# VH and VL mutations against a DUF7352 domain-containing protein

The target is the DUF7352 domain-containing protein from *Deinococcus cavernae*.

Target: MPHILTEHPLNLDEPTQLRLPSGARVVNITVQHKNGAQTPILVVRSDRQERRSSVPRTFILVTPGQDVPEAAKYLGLLSAPWLHRHVLEVM

Starting antibody Fv, VH then VL: VH: EVQLVQSGAEVKEPGSSVKVSCKASGGTFSDYPISWVRQAPGQGLEWMGVILPKKGDTNYAQKFQGRVTITADESTTTVYMELSSLRSDDTALYYCARSLEEFLDYYPPGDGFDPWGQGTLVTVSS VL: AIRMTQSPSSLSASVGDRVTITCRASQSYYIKVNWYQQKPGKAPKVLIYGTSNLQSGVPSRFSGSGSGTDFTLTISRLQPEDFATYYCQQTRDGKTSFGGGTKVEIK

A model of the two together, with the target as the first chain:
């Protein structure tokens, strides 16, 4: 049963809207380090056969002390010297 | 009380590089981020970048990415800023400044600067 | 990075006046703003940190407030030593930006 992994940059200061295959699962969050920049990355696992059906999904990065929407799923913490953000999916 | 003492004024030709030093008198800045901020004559403050002196990690303003290099020497409690490919609009006072907050695991949001160095005038002749 | 738009760029005031300086951030996510005073020939000096906290040794006539994108520095009773240039500043994600400055001059 083939699944695929895809990587998606996330916006630091505004919501990130992605169109992902139906049933896609966030399996990791990480930081890409390139040219002195630190970019938050969402790693998604999906069924290869579901690639043609897509649904909109919205992700936000928040700082400590910032209000969190009640209908949000916590995905984890990205922590690096120049990037410290909690990642959530807005449901 | 920690003071930041910078190297003396410099006059440079276009296309050259300048390296300004910033030494902590008091010897206790290695746990604090150190930023470089410049101010052209009659102009406002412009942040250039920051270093974590202990680990050497740096973060630069996009405008200066590729031209600025910030380094630290913990043994002498000194931070350096080198700016290459100088042009006349790089004429400015260059300040180092210590973060208000000690660095733990990440650079804290909302951080400010105290103390500041006295400033180093760099003049790029036309 | 977050841009800070400071206004006014200059103002004239008399001793005893109430002075208000504003900064607007380009983005509305939770930020805190610091305020600095700079006199000619001197390095900037922090007055207010974390939006509203008065730095030790700074007179209580200085106050800061704000939230969201809008922040203010207030001098309640301007003194002769307060004629200077004032800057707002924020830091987020390891990057810093300053407002353009406000020069407070004698009327």
């Amino acid at each position: 049963m083939p699944h695929i992994l895809t990587e998606h940059p996330l916006n630091l200061d505004e919501p990130t809207q992605l169109r992902l295959p139906s049933g896609a699962r966030v399996v990791n969050i990480t930081v890409q380090h390139k040219n002195g920049a630190q970019t938050p990355i969402l790693v998604v696992r999906s069924d290869r056969q579901e690639r043609r059906s897509s649904v909109p999904r919205t992700f936000i990065l928040v700082t400590p002390g910032q209000d969190v929407p009640e209908a949000a799923k916590y995905l984890g913490l990205l922590s690096a010297p120049w990037l410290h953000r909690h990642v959530l999916e807005v449901m | 009380e920690v003071q930041l003492v910078q190297s003396g004024a410099e006059v440079k030709e276009p296309g050259s590089s300048v390296k300004v030093s910033c030494k902590a008198s008091g010897g206790t800045f290695s746990d604090y981020p150190i930023s470089w901020v410049r101010q052209a004559p009659g102009q406002g403050l412009e942040w250039m970048g920051v270093i974590l002196p202990k680990k050497g990690d740096t973060n630069y303003a996009q405008k200066f990415q590729g031209r600025v290099t910030i380094t630290a020497d913990e043994s002498t409690t000194t931070v350096y800023m080198e700016l290459s490919s100088l042009r006349s609009d790089d004429t400015a006072l260059y300040y180092c400044a210590r973060s208000l907050e000690e660095f733990l695991d990440y650079y804290p949001p909302g951080d400010g600067f105290d103390p500041w160095g006295q400033g180093t005038l760099v003049t790029v002749s036309s | 990075a977050i841009r800070m738009t400071q206004s006014p760029s200059s103002l004239s005031a008399s001793v005893g006046d109430r002075v208000t300086i504003t900064c607007r951030a380009s983005q509305s996510y939770y930020i805190k703003v610091n305020w600095y005073q700079q006199k000619p020939g001197k390095a900037p000096k922090v007055l207010i940190y974390g939006t509203s906290n008065l730095q030790s040794g700074v007179p209580s006539r200085f106050s800061g407030s704000g939230s969201g994108t809008d922040f203010t520095l207030t001098i309640s009773r301007l003194q002769p030593e307060d004629f200077a240039t004032y800057y707002c500043q924020q830091t987020r994600d390891g990057k810093t930006s300053f407002g353009g400055g406000t020069k407070v001059e004698i009327k």

Every structure here, and every verdict that a change strengthens, weakens or preserves binding, is computed, not measured.

## VH Val50Phe, Tyr106His and Tyr107Trp

**Problem:** The template is the best design so far, at this point the starting antibody; residues are counted sequentially along each chain. In CDR-H2, VH Val50 rests on target Trp82. In CDR-H3, VH Tyr106 touches target His84, while VH Tyr107 touches Trp82 and pairs backbone to backbone with target Pro81. Say whether Val50Phe, Tyr106His and Tyr107Trp together hurt or help the predicted binding.

**Solution:** They hurt, according to the prediction, and the template stays as it was. The model gives no trustworthy placement for the variant, so its new contacts can't be read. Perhaps the larger rings at 50 and 107 crowd Trp82, but the three mutations are not separated.

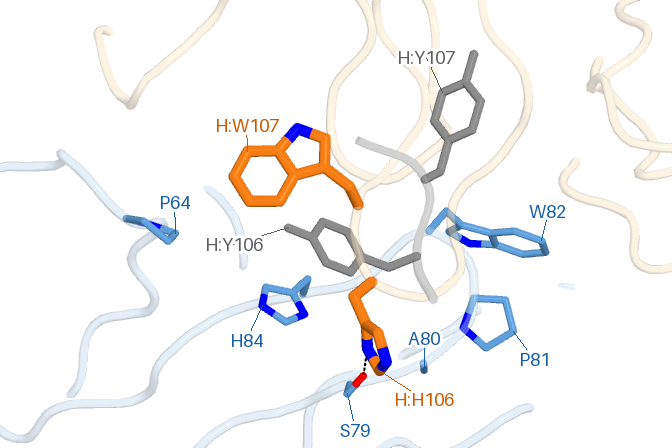
VH Tyr106His and Tyr107Trp near target Pro81, Trp82 and His84, with old side chains gray, new ones orange and target residues blue. Only one of the repeated predictions is pictured each time, with dashes for its possible hydrogen bonds; the text counts only contacts that most of the models share.

## VH Val50Tyr with VL Tyr29Phe and Asp93Ser

**Problem:** VH Val50 again gives up its place against target Trp82, this time to Tyr. In CDR-L1, VL Tyr29 lies against target Asp13 and Glu14. In CDR-L3, VL Asp93 forms a salt bridge with target Arg85, though it also sits near the like-charged Asp13. How does this variant stack up against the template on predicted binding?

**Solution:** Behind it, so the template is unchanged. Again the modelled pose is too uncertain to show what the new residues touch. One likely factor is that Ser has no charge with which to hold Arg85, although any of the three mutations could contribute.

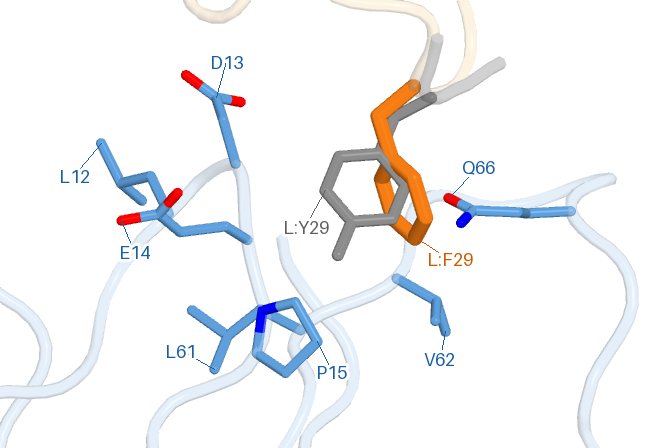
VL Tyr29Phe, with the variant laid onto the earlier design's pose, near target Asp13, Glu14 and Gln66.

## VH Tyr106Asp with VL Tyr30Leu

**Problem:** VH Tyr106 covers target His84, and VL Tyr30, in CDR-L1, touches target Gln66. Is the variant carrying Tyr106Asp and Tyr30Leu worse at binding the target than the template, as predicted?

**Solution:** Yes, it is predicted to be worse, and neither mutation is kept. No reliable pose emerges to reveal the replacement contacts. Leu is smaller than Tyr and may cover less of the target at VL 30, but the pair doesn't show which change matters more.

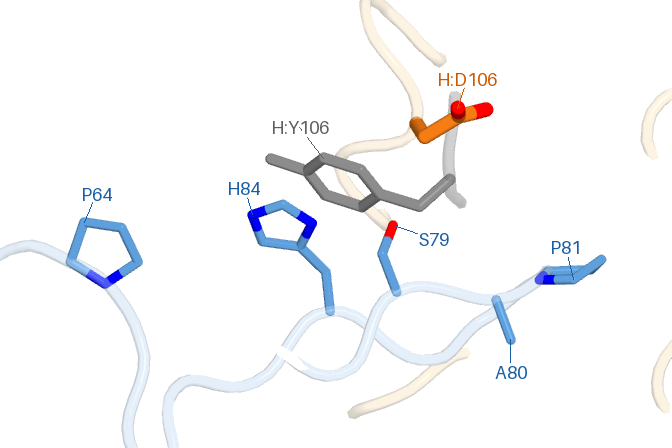
VH Tyr106Asp near target Ser79, Pro81 and His84.

## VH Asn59Leu with VL Tyr29His

**Problem:** VH Asn59, in CDR-H2, sits against target Trp82. VL Tyr29 touches target Asp13 and Glu14. Any predicted binding penalty from changing them to Leu and His?

**Solution:** None; the prediction is a gain, and both mutations join the template. Leu59 now reaches target Ala37 and Gln38 as well as Trp82, and His29 hydrogen-bonds to target Gln66. Nearby, VH Tyr60 gains contacts with target Asn35 and Gly36, including a backbone-to-backbone hydrogen bond with Gly36. A greasy Leu probably suits Ala37 and Trp82 better than polar Asn does, though the pair shares the credit.

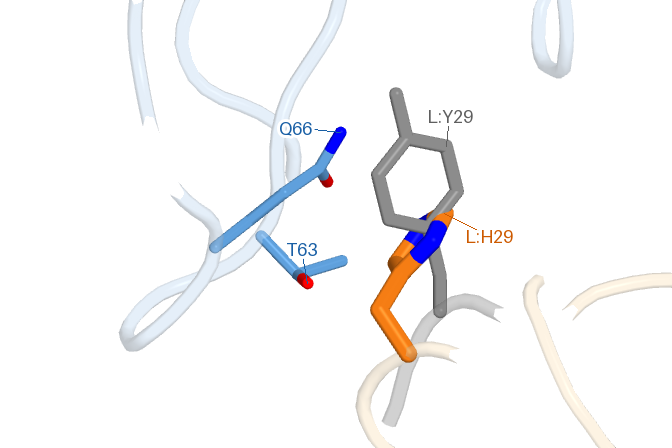
VL Tyr29His, with the old binder laid onto the new pose, near target Thr63 and Gln66.

## VH Leu52Thr and Tyr106Lys

**Problem:** VH Leu52, in CDR-H2, lies on target Trp82, and VH Tyr106 lies on target His84. Categorise the double mutation to Thr52 and Lys106: affinity-enhancing, affinity-reducing or affinity-neutral, by prediction?

**Solution:** Predicted affinity-neutral, so the template carries on without it. Thr52 still meets Trp82 and Lys106 still meets His84. Around them, contacts are exchanged: VH Tyr107 gains target Thr63 and Pro64, and VH Phe103 trades Pro81 for Trp82, while VH Leu59 loses Ala37 and VH Tyr60 loses Asn35. These gains and losses may roughly cancel.

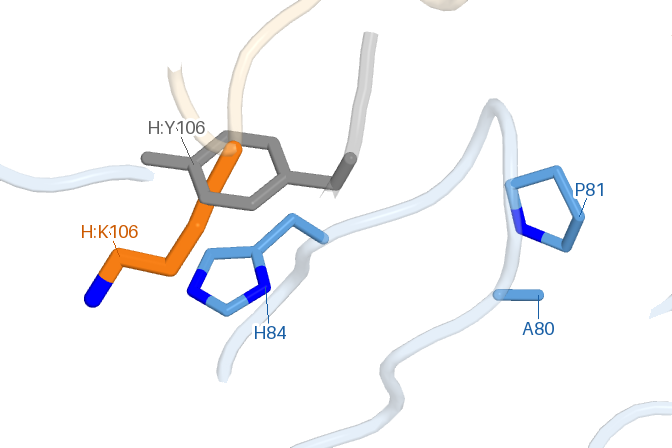
VH Tyr106Lys near target Ala80, Pro81 and His84.

## VH Tyr106Lys with VL Asp93Asn

**Problem:** Lys returns at VH 106, over target His84, now beside a change at VL 93. In the template, Asp93 keeps its salt bridge with target Arg85, touches Leu83 and hydrogen-bonds to Gln38 through its backbone, with Asp13 still close by. Say whether this pair hurts or helps predicted binding.

**Solution:** It hurts, and by a large margin; the template stands. The variant's pose is too unsure to yield contacts. Since Tyr106Lys was part of a neutral variant, suspicion falls on Asp93Asn: Asn is nearly the same size but uncharged, so it can't keep the salt bridge. That remains an inference, as neither mutation is tested alone.

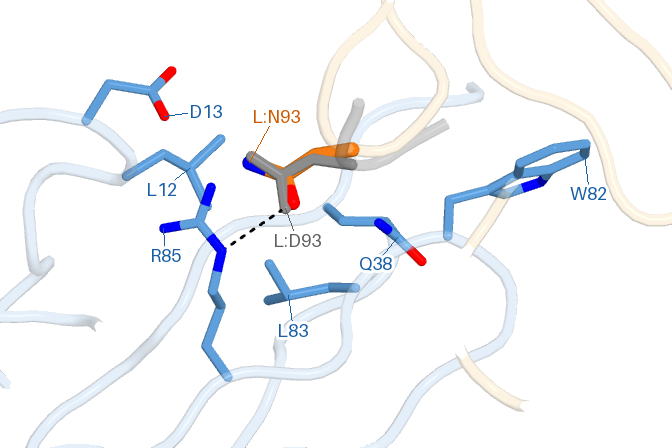
VL Asp93Asn near target Asp13, Gln38, Leu83 and Arg85.

## VH Leu52Met, Phe103Ile and Tyr106Asn

**Problem:** VH Leu52 sits on target Trp82, VH Phe103 (CDR-H3) on target Pro81, and VH Tyr106 on target His84. How does the triple variant stack up against the template in predicted binding?

**Solution:** Behind it, and nothing carries forward. Met52 touches both Pro81 and Trp82. Asn106 hydrogen-bonds to target Ser79, and its backbone does so to His84. Ile103, however, holds no lasting contact, and VH Tyr107 loses its backbone pairing with Pro81. Ile has no aromatic ring to lay on Pro81, which may be part of the cost.

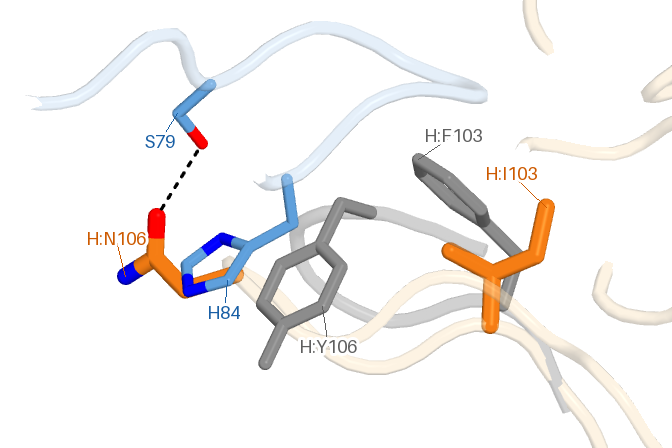
VH Tyr106Asn and Phe103Ile, with the old binder laid onto the new pose, near target Ser79 and His84.

## VH Asp57Ile and Glu102Arg with VL Tyr30Trp

**Problem:** VH Asp57, in CDR-H2, touches target Pro81 and Trp82. VH Glu102, in CDR-H3, has no stable target contact, and VL Tyr30 only grazes target Thr63. Is the variant with Ile57, Arg102 and Trp30 predicted to bind worse than the template?

**Solution:** No, it is predicted to be better, and all three mutations enter the template. Ile57 adds target His33 to its contacts, and Trp30 spreads over Thr63, Pro64 and His84. Arg102 still touches nothing steadily. The larger aromatic surface of Trp is a plausible contributor, but the three effects are not separated.

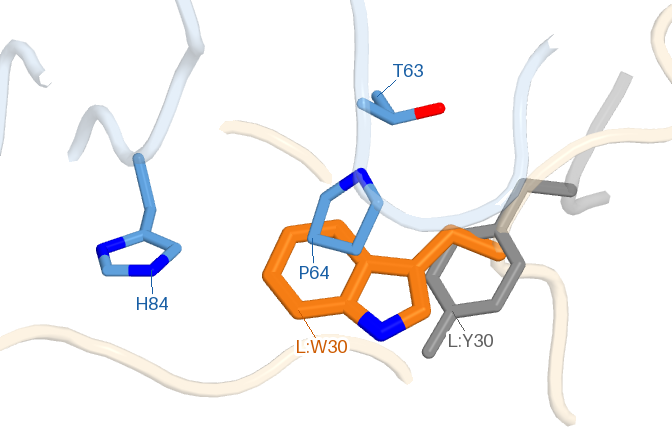
VL Tyr30Trp near target Thr63, Pro64 and His84.

## VH Thr58Pro with VL Asp93Leu

**Problem:** The side chain of VH Thr58, in CDR-H2, hydrogen-bonds to the backbone of target Gly36. VL Asp93 holds its salt bridge with target Arg85 and touches Leu12 and Leu83. Any predicted binding penalty from Pro58 and Leu93?

**Solution:** Yes, a penalty, and the template is retained. Pro58 skims Gly36, Ala37 and Trp82 without the hydrogen bond, and Leu93 makes only marginal contact with Trp82 and Leu83. VL Trp30 also loses Pro64 and His84. Leu, being uncharged, can't answer Arg85, which probably matters, though Pro58 may share the blame.

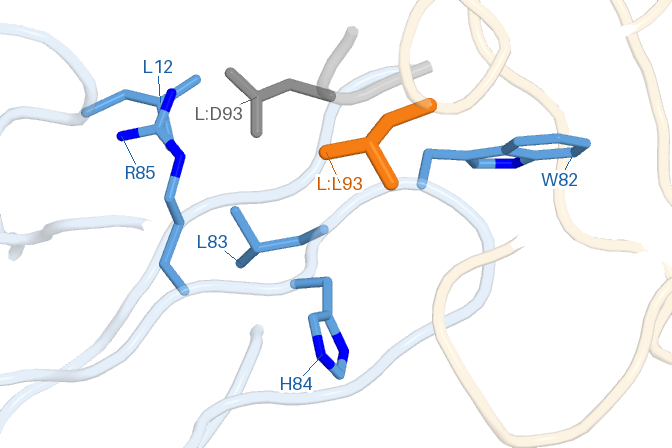
VL Asp93Leu near target Leu12, Trp82, Leu83 and Arg85.

## VH Leu59Asn with VL His29Tyr

**Problem:** This variant restores the starting residues at two positions. In the template, VH Leu59 covers target Ala37 and Trp82, and VL His29 touches target Gln66. Categorise the pair: affinity-enhancing, affinity-reducing or affinity-neutral, by prediction?

**Solution:** Predicted affinity-reducing, and strongly so; Leu59 and His29 stay. Asn59 keeps Trp82 but loses Ala37. Tyr29 actually gains, touching target Asp13 and Gln66 and hydrogen-bonding to Asp13's backbone. Those additions don't rescue the variant, perhaps because polar Asn is a poor partner for Ala37.

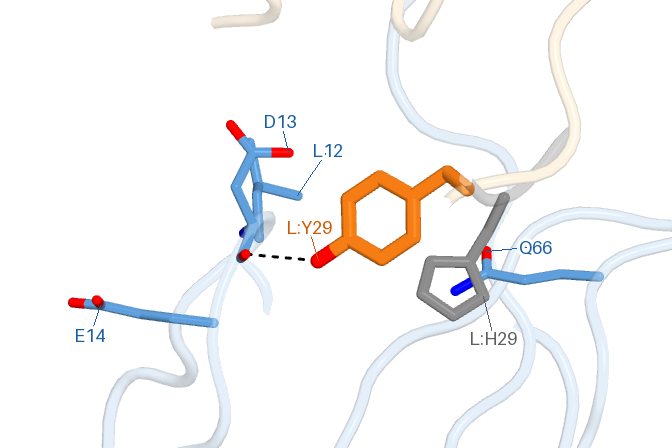
VL His29Tyr, with the old binder laid onto the new pose, near target Asp13, Glu14 and Gln66.

## VH Thr58Gly and Glu101Thr

**Problem:** VH Thr58 hydrogen-bonds to the backbone of target Gly36, whereas VH Glu101, in CDR-H3, has no lasting target contact. Say whether Thr58Gly and Glu101Thr hurt or help predicted binding.

**Solution:** They help, by prediction, and both join the template. Yet Gly58 merely brushes Gly36, Ala37 and Trp82, and Thr101 still touches nothing steadily. VH Lys55 gains target Pro81 as VH Ile57 loses it. The contacts don't account for the improvement.

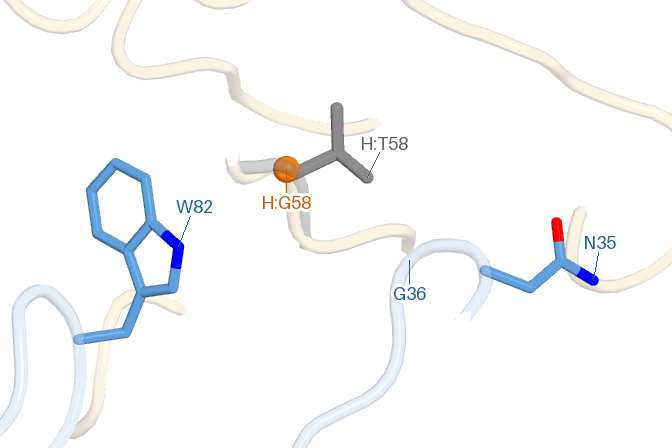
VH Thr58Gly near target Asn35, Gly36 and Trp82.

## VH Lys55Tyr and Gly58Lys

**Problem:** VH Lys55, in CDR-H2, rests on target Pro81; VH Gly58 lightly brushes Gly36, Ala37 and Trp82. How does the variant with Tyr55 and Lys58 stack up against the template on predicted binding?

**Solution:** Behind it, so Lys55 and Gly58 remain. Tyr55 finds no stable contact, and Lys58 gets no closer than Gly did. VH Ile57 regains Pro81, but VL Gly94 loses a backbone-to-backbone hydrogen bond with Trp82. That loss may explain some of the drop.

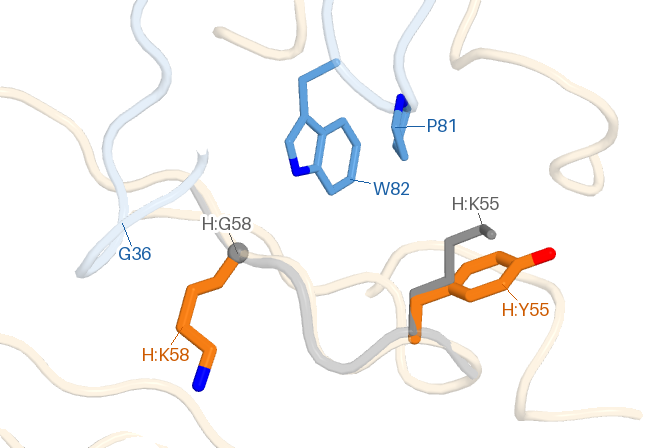
VH Gly58Lys and Lys55Tyr near target Gly36, Pro81 and Trp82.

## VH Ile57Met and Leu59His

**Problem:** VH Ile57 touches target His33 and Trp82, and VH Leu59 covers Ala37, Gln38 and Trp82. Is the variant with Met57 and His59 worse at binding the target than the template, by prediction?

**Solution:** Yes, far worse, and the template keeps both residues. Met57 even adds Pro81. His59 hydrogen-bonds to the backbone of Gly36 and keeps Trp82, but gives up Ala37 and Gln38. VL Asp93 also loses its backbone hydrogen bond to Gln38. Polar His probably serves Ala37 less well than Leu.

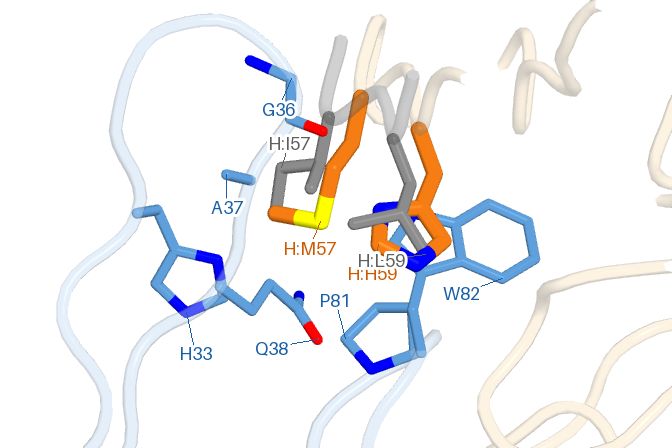
VH Leu59His and Ile57Met near target His33, Ala37, Gln38 and Trp82.

## VH Val50Tyr with VL Trp30His

**Problem:** VH Val50 sits on target Trp82, while VL Trp30 spans Thr63, Pro64 and His84. Any predicted binding penalty from Tyr50 and His30?

**Solution:** Yes, a large one, and neither mutation is adopted. The model doesn't settle on a pose, so the new contacts stay unknown. His is smaller than Trp and probably can't cover the same surface, though Tyr50 may be costly too.

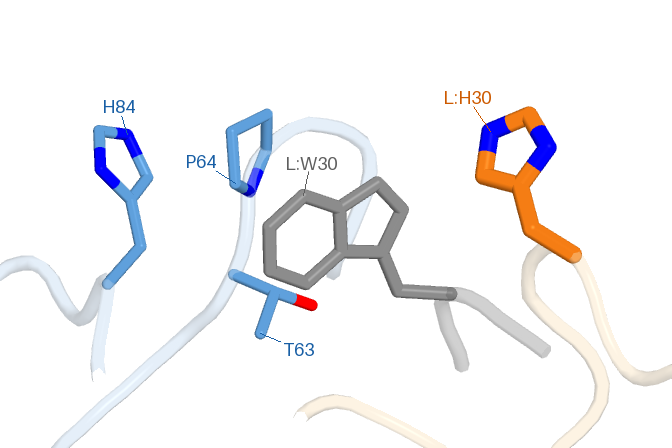
VL Trp30His near target Thr63, Pro64 and His84.

## VH Tyr107His with VL Arg92Glu

**Problem:** VH Tyr107 touches target Trp82 and pairs with Pro81 through its backbone. VL Arg92, in CDR-L3, forms a salt bridge with target Asp13, despite lying near the like-charged Arg85. Categorise the pair: affinity-enhancing, affinity-reducing or affinity-neutral, by prediction?

**Solution:** Predicted affinity-reducing, so the template is unchanged. His107 keeps both of Tyr's contacts. Glu92 only grazes Arg85, and VL Trp30 loses Thr63 and His84. Reversing the charge removes the attraction to Asp13, a likely but unisolated cause.

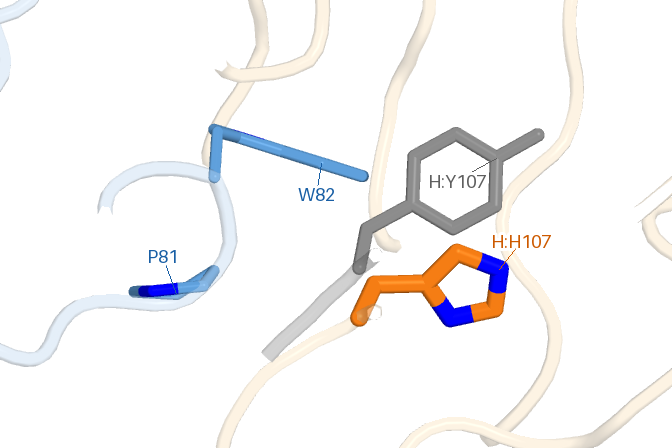
VH Tyr107His near target Pro81 and Trp82.

## The best design

The overall best is the template formed when Thr58Gly and Glu101Thr joined. It also carries VH Asp57Ile, Asn59Leu and Glu102Arg, with VL Tyr29His and Tyr30Trp. It is predicted to bind far better than the starting design, and its interface is modelled with confidence.

Final antibody Fv, VH then VL: VH: EVQLVQSGAEVKEPGSSVKVSCKASGGTFSDYPISWVRQAPGQGLEWMGVILPKKGIGLYAQKFQGRVTITADESTTTVYMELSSLRSDDTALYYCARSLTRFLDYYPPGDGFDPWGQGTLVTVSS VL: AIRMTQSPSSLSASVGDRVTITCRASQSHWIKVNWYQQKPGKAPKVLIYGTSNLQSGVPSRFSGSGSGTDFTLTISRLQPEDFATYYCQQTRDGKTSFGGGTKVEIK

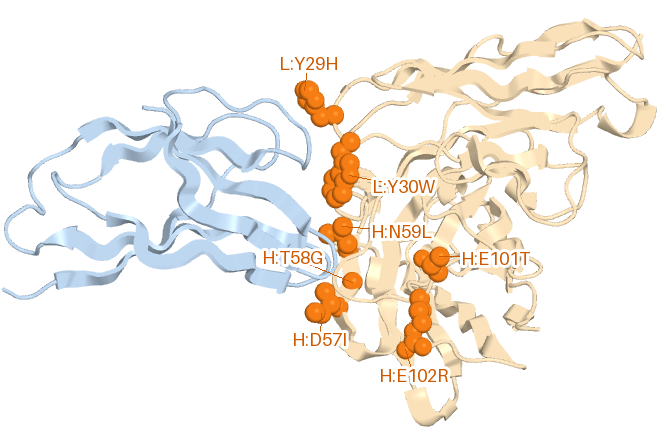
The whole final complex, with the target pale blue, the binder pale orange and the side chains that differ from the start as orange spheres.

## What this target wants from a binder

The predictions favor a nonpolar VH surface around target Trp82. Leu at VH 59 is the best-supported choice: Asn and His both appear in much weaker variants. Val at VH 50 looks safer than Phe or Tyr, and Ile at VH 57 sits in the best design. At VH 103, Phe covers Pro81 where Ile does not.

On VL, position 30 favors a broad aromatic Trp over Thr63, Pro64 and His84; Leu and His fare poorly there. Position 93 favors a negative charge facing Arg85, since Ser, Asn and Leu all appear in losing variants. Position 92 favors a positive charge facing Asp13.

Some positions are less clear. VH 106 accepts Lys in one neutral variant, and VH 52 accepts Thr in the same one. Gly at VH 58 is favored over Pro and Lys without an obvious reason. What to avoid, then, is polar replacements at VH 59, extra bulk at VH 50, and lost or reversed charge at VL 92 and 93. Because mutations were always combined, each of these lessons is a lean, not a proof.